Substitutions in an antibody Fv designed against Mahella Prp

The starting design was an antibody Fv modelled against the ribosomal processing cysteine protease Prp from Mahella. Its VH loops lay across the target's strands and adjoining loops, with VL alongside. All structures and binding outcomes here were predicted computationally, and none was measured.

Target, possibly one domain of the protein: MISVKFYKAENGSIKGFSIEGHANYGDEGGDIVCAAVSMVAQTTALSLQELLNIPIQLEMDKGNMICFLPDEYGRTQDDAQLLLRAMELGLKNIEQGYKGNIRIIEEGV

Starting design: VH: QVQLQQPGTELVKPGASVKLSCKASGYTSKLYSFHWVKQRPGQGLEWIGHIIPEFDRTNYNEKFKRMATLTVDKSSSTAYMQLSSLTSEDSAVYYCARGNLLKLNYLEYWGQGTSVTVSS VL: EIQMTQTTSSLSASLGDRVTISCRASQDIRKRLNWYQQKPDGTVKLLIYYANRLKSGVPSRFSGSGSGTDYSLTISNLEQEDIATYFCQQTYISRRTFGGGTKLEIK

Computed backbone of the complex, before any changes:
């Protein structure tokens, strides 16, 4: 099972996310979920860094990922939140179709 | 404000292990990292690795991967580094430092360092 | 692995001088570079983060610059308390590396 956490401030602002775990080996839905989660998460992190020029903190290791935004990064804040909410929306949609393979969790900062 | 407390000295025999501690006090966020840094006498700073307790994640400088082990006791806010199979080349000052994932993970707080001497 | 090179290992200057310390990365690190000061007693503190951002409480005579692979720390109006060793550090990848350090002495 893949565990995805979104770290949110009290006002609902997404401060970062983590991805841990892996799909069950040999499970039909598992490989699809791993690929989808990896693509959505990496595209989001890349967009924050390359398109919005936000100095993210990014750590990656075999199927695990953490990505955190600094407290202050200027006028791109609304754009960053849109990208992060789009990631959350897409992963929740995958969760509905593959409940045994992925879980989305909200976490406070 | 965070303060990092390290013991001042450790005397260790060649081939033995030592477990260094770094106790944090003051404001604590769960999105922090502990870093360890080695400095031999008259030499520069050498990054050993870090641990991010929220994720139980460690990253090591490859040079130290086979001899250093990083752990954290979250309840006491104490980071540990175990160094094994020590030789005289491991005699150095070992600093701990702390970063915040929401502040570009720069090393804002530093301990005073533990001087480790490896001698028979 | 990203290597950080400070080609000048020691530097002598007079009080009031303007001093520049250089740091070169083995690849583009996108301004993910910090500067640390180590006093003779071993005390380490952060001066500059993200290449050119001054840490709160650090005197304004310290400034950072650079991009890509080439970075520098400038100390204007050198003071006695600036006797220290200065280290750059890249934070572009998870495995941090420090430069070899530049020891600053007042003559």
């Amino acid at each position: 099972m893949i565990s995805v956490k979104f770290y949110k401030a009290e006002n609902g602002s997404i401060k970062g996310f983590s991805i841990e775990g892996h799909a069950n080996y040999g499970d039909e839905g598992g490989d699809i979920v791993c690929a989808a989660v990896s693509m959505v998460a990496q595209t989001t992190a890349l967009s924050l860094q390359e398109l919005l020029n936000i100095p993210i903190q990014l750590e990656m290791d075999k199927g695990n990922m953490i990505c955190f935004l600094p407290d202050e990064y200027g006028r791109t804040q609304d754009d960053a939140q849109l990208l992060l909410r789009a990631m959350e929306l897409g992963l929740k949609n995958i969760e509905q179709g593959y409940k045994g393979n992925i879980r989305i969790i909200e976490e406070g900062v | 404000q965070v303060q990092l407390q390290q013991p001042g000295t450790e005397l260790v025999k060649p081939g033995a292990s030592v477990k260094l501690s770094c106790k944090a006090s003051g404001y604590t966020s769960k999105l922090y990292s502990f870093h360890w840094v080695k400095q031999r006498p008259g030499q520069g700073l050498e990054w050993i690795g870090h641990i991010i307790p929220e994720f139980d994640r460690t990253n090591y400088n490859e040079k130290f991967k086979r001899m250093a082990t990083l752990t954290v006791d979250k309840s006491s806010s104490t980071a540990y580094m175990q160094l094994s199979s020590l030789t005289s080349e491991d005699s150095a000052v070992y600093y701990c430092a702390r970063g915040n994932l929401l502040k570009l993970n720069y090393l804002e707080y530093w301990g005073q360092g533990t001087s480790v001497t490896v001698s028979s | 692995e990203i290597q950080m090179t400070q080609t000048t290992s020691s530097l002598s200057a007079s009080l009031g001088d303007r001093v520049t310390i250089s740091c070169r990365a083995s690849q583009d690190i996108r301004k993910r570079l910090n500067w640390y000061q180590q006093k003779p007693d071993g005390t380490v503190k952060l001066l500059i983060y993200y290449a050119n951002r001054l840490k709160s409480g650090v005197p304004s005579r310290f400034s950072g610059s650079g991009s890509g692979t080439d970075y520098s720390l400038t100390i204007s109006n050198l003071e006695q308390e600036d006797i220290a060793t200065y280290f750059c550090q890249q934070t572009y990848i998870s495995r941090r590396t420090f430069g070899g350090g530049t020891k600053l002495e007042i003559k």

Numbering is sequential along each chain. Binder residues carry VH or VL, and unprefixed residues belong to the target. VH L31 and VH F55 sat against the aromatic pair Y7 and F68, CDR-H3 reached from F68 across to P55, and VH K30 and VL R30 paired with target glutamates. Each design was built from, and compared with, the best so far, called the reference.

Design 1 combined VH F55Y and VL Y50F. The original phenylalanine nestled among Y7, S18, I66 and F68, while the tyrosine rested on P55. The design scored far below the reference. No reliable binding arrangement emerged, and the pairing left the cause open.

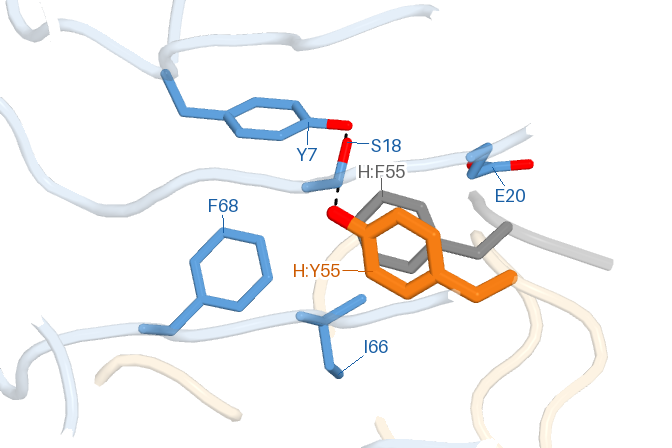
VH F55Y is shown with the old side chain gray, the new one orange, and target Y7, S18, I66 and F68 blue. These views use one predicted model apiece and draw its polar contacts as dashes; some don't hold up in repeat predictions, and the text doesn't count them.

Design 2 made VH L31Y and VH N59A, replacing a leucine that touched Y7, F68 and V109 and an asparagine hydrogen-bonded to E59. The pair was predicted to be strongly deleterious, and the Fv could not be placed with confidence. Crowding by the larger ring or loss of the polar contact might have contributed.

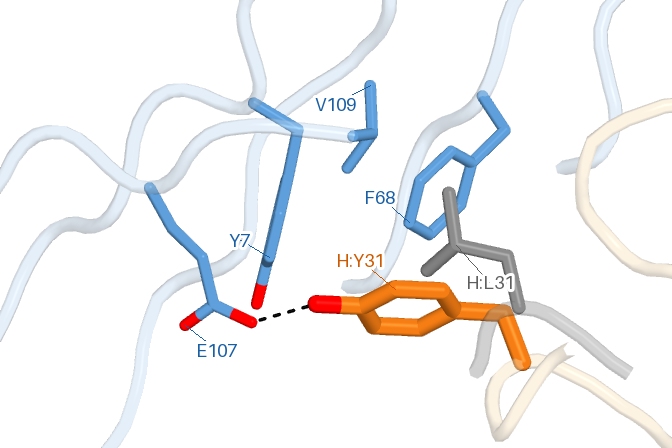
VH L31Y appears beside target Y7, F68 and V109.

In design 3, VH K30T replaced a lysine that lay against Y7 and formed a salt bridge with E107. The modelled interaction got weaker. Threonine made no lasting contact and VH L31 lost V109, although VL R32 gained a hydrogen bond to the I54 backbone. A short, neutral side chain probably could not replace lysine's reach and charge.

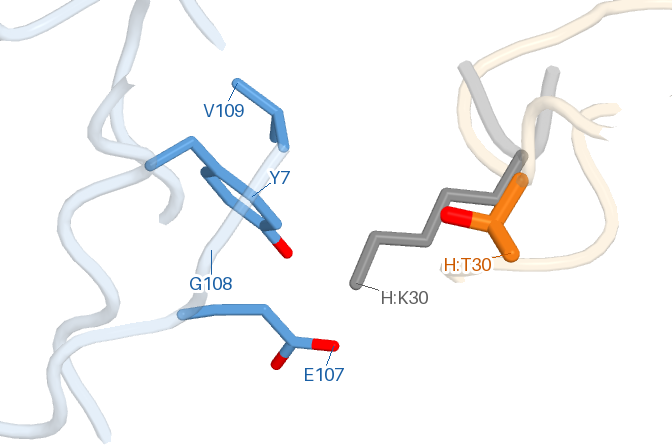
VH K30T is drawn with target Y7, E107 and V109.

Design 4 paired VH L102P with VH L104I. The first leucine touched F68 and hydrogen-bonded backbone to backbone with D71. The second touched P55 and P70, with its backbone bonded to Q57. This design fell far below the reference and had no dependable pose. Proline lacks a backbone NH and isoleucine branches close to the main chain, so either could have disturbed the loop.

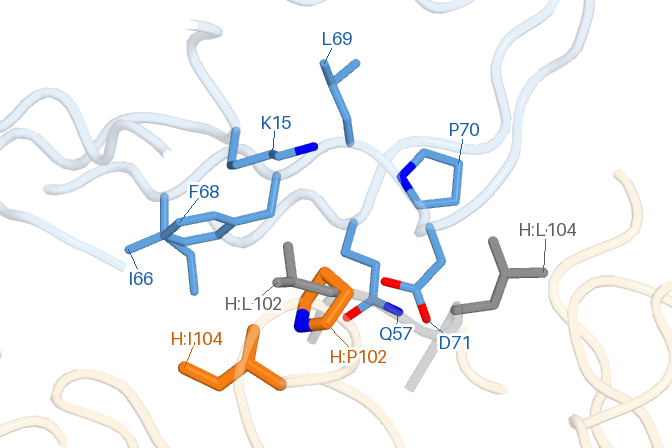
VH L102P and VH L104I appear with target Q57, F68, P70 and D71.

Design 5 introduced VH R57V where arginine had leaned on N64. It was predicted to be about neutral and was not kept. Valine touched D61 instead, suggesting an exchange of comparable contacts.

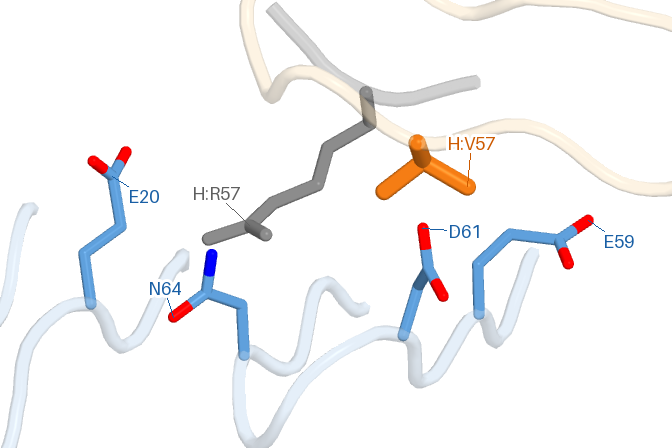
VH R57V is shown near target E59, D61 and N64.

Design 6 joined VH F55Y, at the Y7, S18, I66 and F68 patch, with VL R30Y, whose arginine had formed a salt bridge with E50. The modelled interaction became much weaker, with no trustworthy placement. Losing the charge pair may have hurt, but its effect could not be separated from the ring substitution.

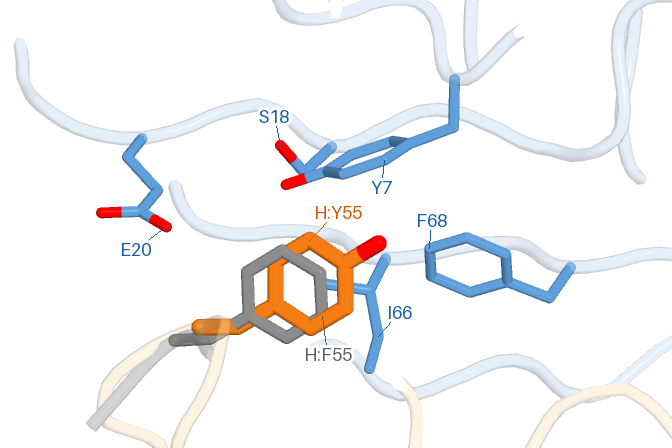
VH F55Y is overlaid on the reference pose beside target Y7, S18, I66 and F68.

Design 7 carried only VH L102G, at the leucine that touched F68 and shared a backbone hydrogen bond with D71. It scored far below the reference, and its pose was uncertain. Glycine keeps the backbone NH, so the likelier costs were lost hydrophobic contact and a floppier loop.

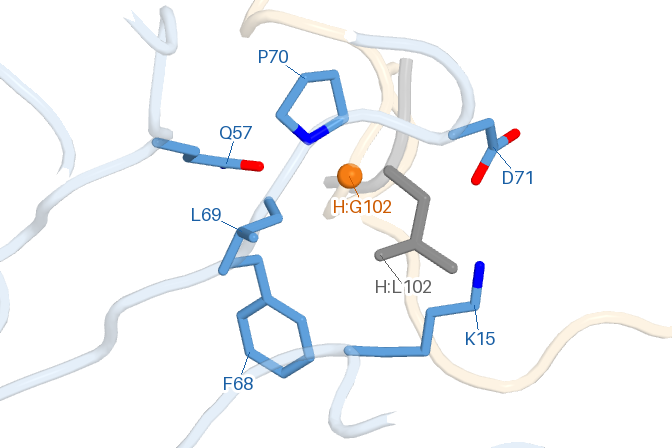
VH L102G appears with target F68, P70 and D71.

Design 8 made VH H50S at a histidine that only grazed E59. The modelled interaction got stronger, and this became the reference. Serine had no persistent target contact, but VH R57 gained a salt bridge with E59 and VL R32 a hydrogen bond to the I56 backbone, while VH L104 lost its backbone bond to Q57. The benefit was plausibly indirect, with the smaller residue making room around E59.

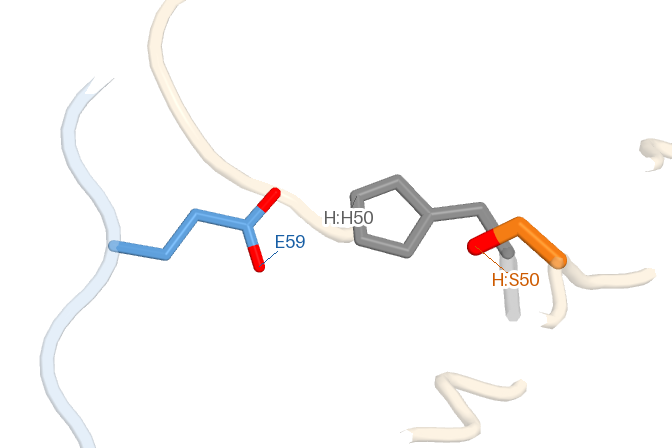
VH H50S is drawn with target E59.

Design 9 combined VH F55N and VH L101S. Both old residues touched F68, and the phenylalanine also met Y7, S18 and I66. The prediction was strongly deleterious, without a reliable complex. Two small polar side chains probably covered this largely hydrophobic surface poorly, though their separate effects were unknown.

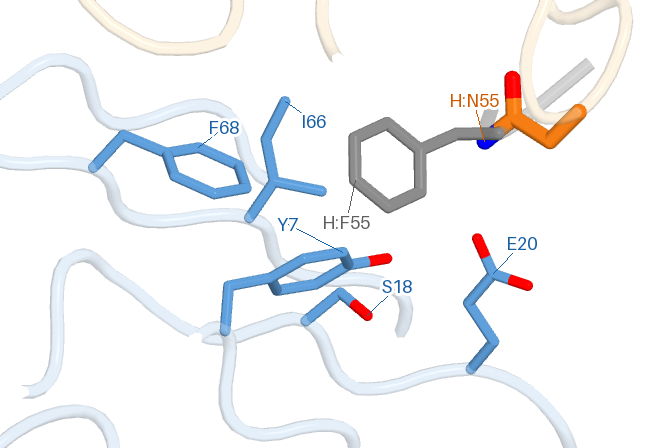
VH F55N is superimposed on the reference pose near target Y7, S18, I66 and F68.

Design 10 made VH F55Y alone, at the ring seated among Y7, S18, I66 and F68. It scored far below the reference and yielded no convincing pose. One added hydroxyl was therefore enough, perhaps because the site offered it neither room nor a well-placed hydrogen-bond partner. That could also account for designs 1 and 6.

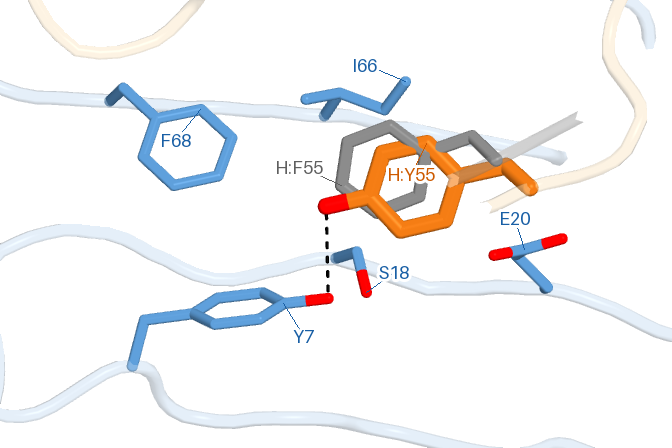
VH F55Y is shown among target Y7, S18, I66 and F68.

Design 11 introduced VH I52L and VH R57Y. The isoleucine had brushed E59 and I66, and the arginine held the salt bridge to E59. Predicted to be beneficial, both entered the reference. Leucine kept the same faint contacts, while tyrosine lay against E59, N64 and I66. Elsewhere, VL R30 gained a hydrogen bond to N53 and VH L102 lost contact with F68. Broader packing may have outweighed the salt bridge, but neither substitution was tested alone.

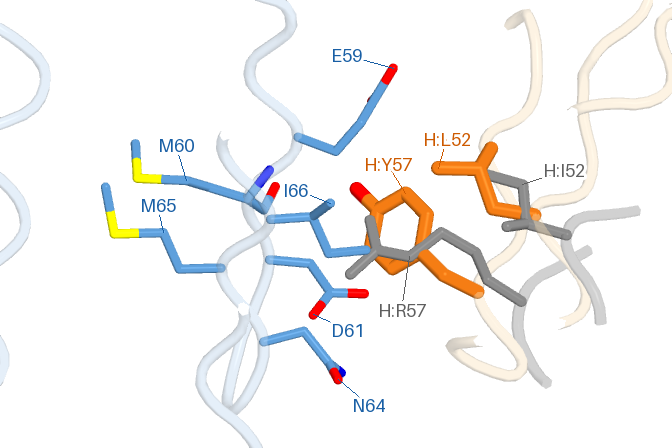
VH R57Y and VH I52L appear beside target E59, N64 and I66.

Design 12 coupled VH F55Y, at the patch around Y7 and F68, with VL R53G, whose arginine just reached E72. The modelled interaction weakened greatly and no pose was dependable, consistent with what VH F55Y had done alone.

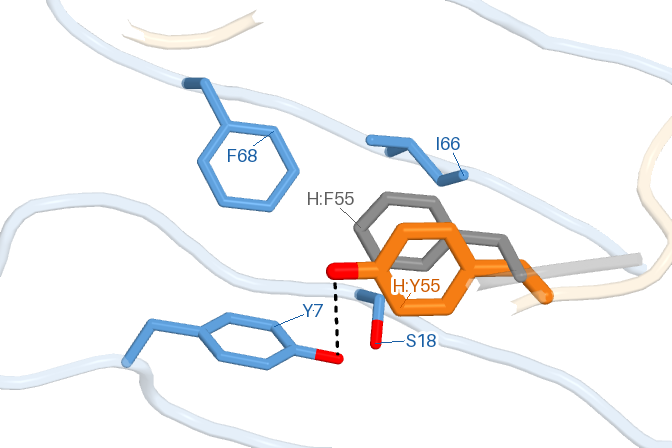
VH F55Y is drawn with target Y7, S18, I66 and F68.

Design 13 paired VH K30T with VL R53H. The lysine had bridged to E107 and hydrogen-bonded to the G108 backbone, while the arginine skimmed E72. The design scored below the reference. Neither new residue held a target contact, VH E54 lost its packing against Y7, and VL R32 traded its bond to the I56 backbone for one to N53. As in design 3, the missing salt bridge was a likely contributor.

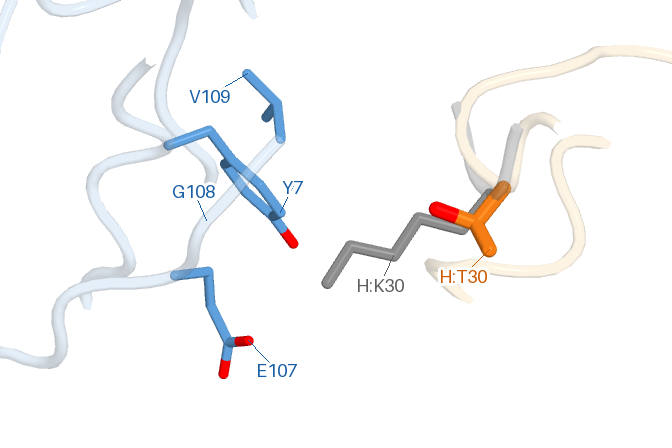
VH K30T appears near target Y7, E107 and G108.

Design 14 made VH G99I and VH L104Y. The glycine had no consistent target contact. The leucine touched P55 and P70 and, in this reference, again had its backbone bond to Q57. The modelled interaction grew stronger, and both substitutions were kept. Isoleucine lightly touched Q57, while tyrosine retained leucine's contacts, packed against E72 and hydrogen-bonded to that residue's backbone. The backbones of VH N100 and VH K103 gained bonds to Q57, and VH L102 recovered F68, although VH K30 lost its G108 bond and VH E54 its Y7 contacts. Together the substitutions may have seated CDR-H3 more snugly.

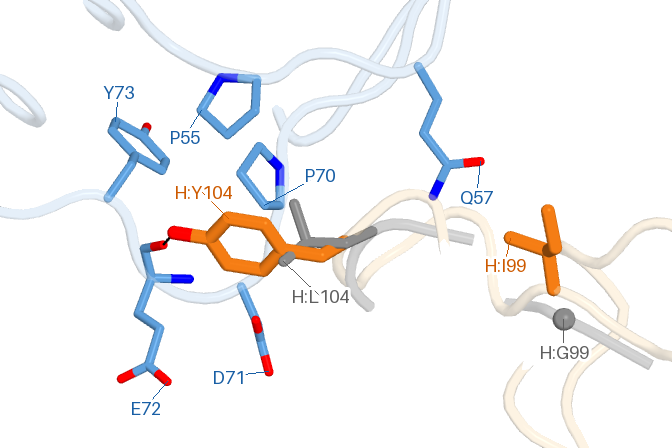
VH L104Y and VH G99I are shown with target P55, Q57, P70 and E72.

Design 15 combined VH F55N, replacing the ring against Y7, S18, I66 and F68, with VL Y50R, replacing the ring on P55. It was predicted to be strongly deleterious. Arginine kept the P55 contact, but asparagine only grazed S18, E20 and I66. Contacts also shifted elsewhere, with gains at Y7, Q57 and E59 and CDR-H3 losses at F68, D71 and E72. Vacating the hydrophobic patch seemed the likelier cause, though it was not isolated.

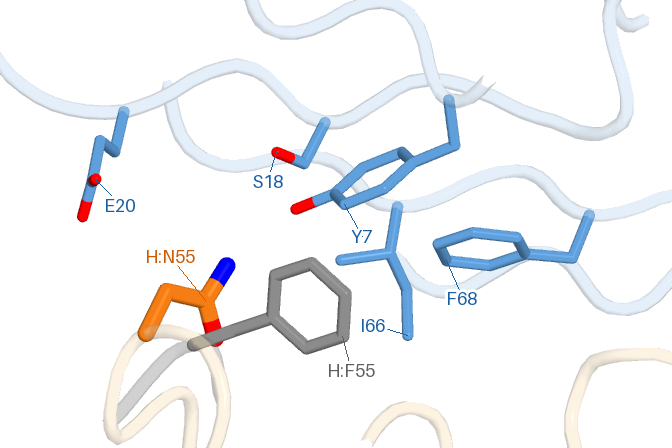
VH F55N appears among target Y7, S18, E20, I66 and F68.

The best overall was design 14, carrying VH H50S, VH I52L, VH R57Y, VH G99I and VH L104Y with VL unchanged. Its modelled interaction was far stronger than the starting design's, and its interface was predicted confidently.

Final design: VH: QVQLQQPGTELVKPGASVKLSCKASGYTSKLYSFHWVKQRPGQGLEWIGSILPEFDYTNYNEKFKRMATLTVDKSSSTAYMQLSSLTSEDSAVYYCARINLLKYNYLEYWGQGTSVTVSS VL: EIQMTQTTSSLSASLGDRVTISCRASQDIRKRLNWYQQKPDGTVKLLIYYANRLKSGVPSRFSGSGSGTDYSLTISNLEQEDIATYFCQQTYISRRTFGGGTKLEIK

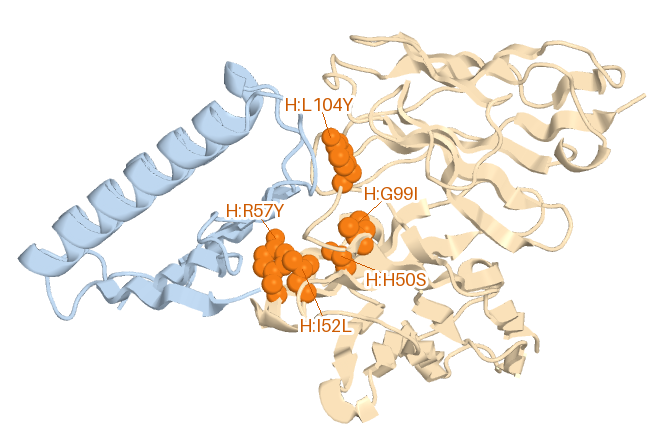
The final complex shows the target in pale blue and the binder in pale orange, with side chains that differ from the start as orange spheres.

Against this target, the predictions favored hydrophobic cover for Y7, I66 and F68, above all phenylalanine at VH 55 and leucine at VH 102, with leucines at VH 31 and VH 101 alongside. They also favored a long, positive side chain at VH 30 facing E107, and a small serine at VH 50. Tyrosines offering broad contact scored well within pairs: VH Y57 near E59 and I66 with VH L52, and VH Y104 across P55, P70 and E72 with VH I99. CDR-H3 backbone bonds to Q57 and D71 and VL contacts around E50, P55 and E59 rounded out the modelled interface. The clearest things to avoid were an added hydroxyl at VH 55, glycine at VH 102 and threonine at VH 30. Asparagine at VH 55 and proline at VH 102 also looked unfavorable, though they appeared only in combinations.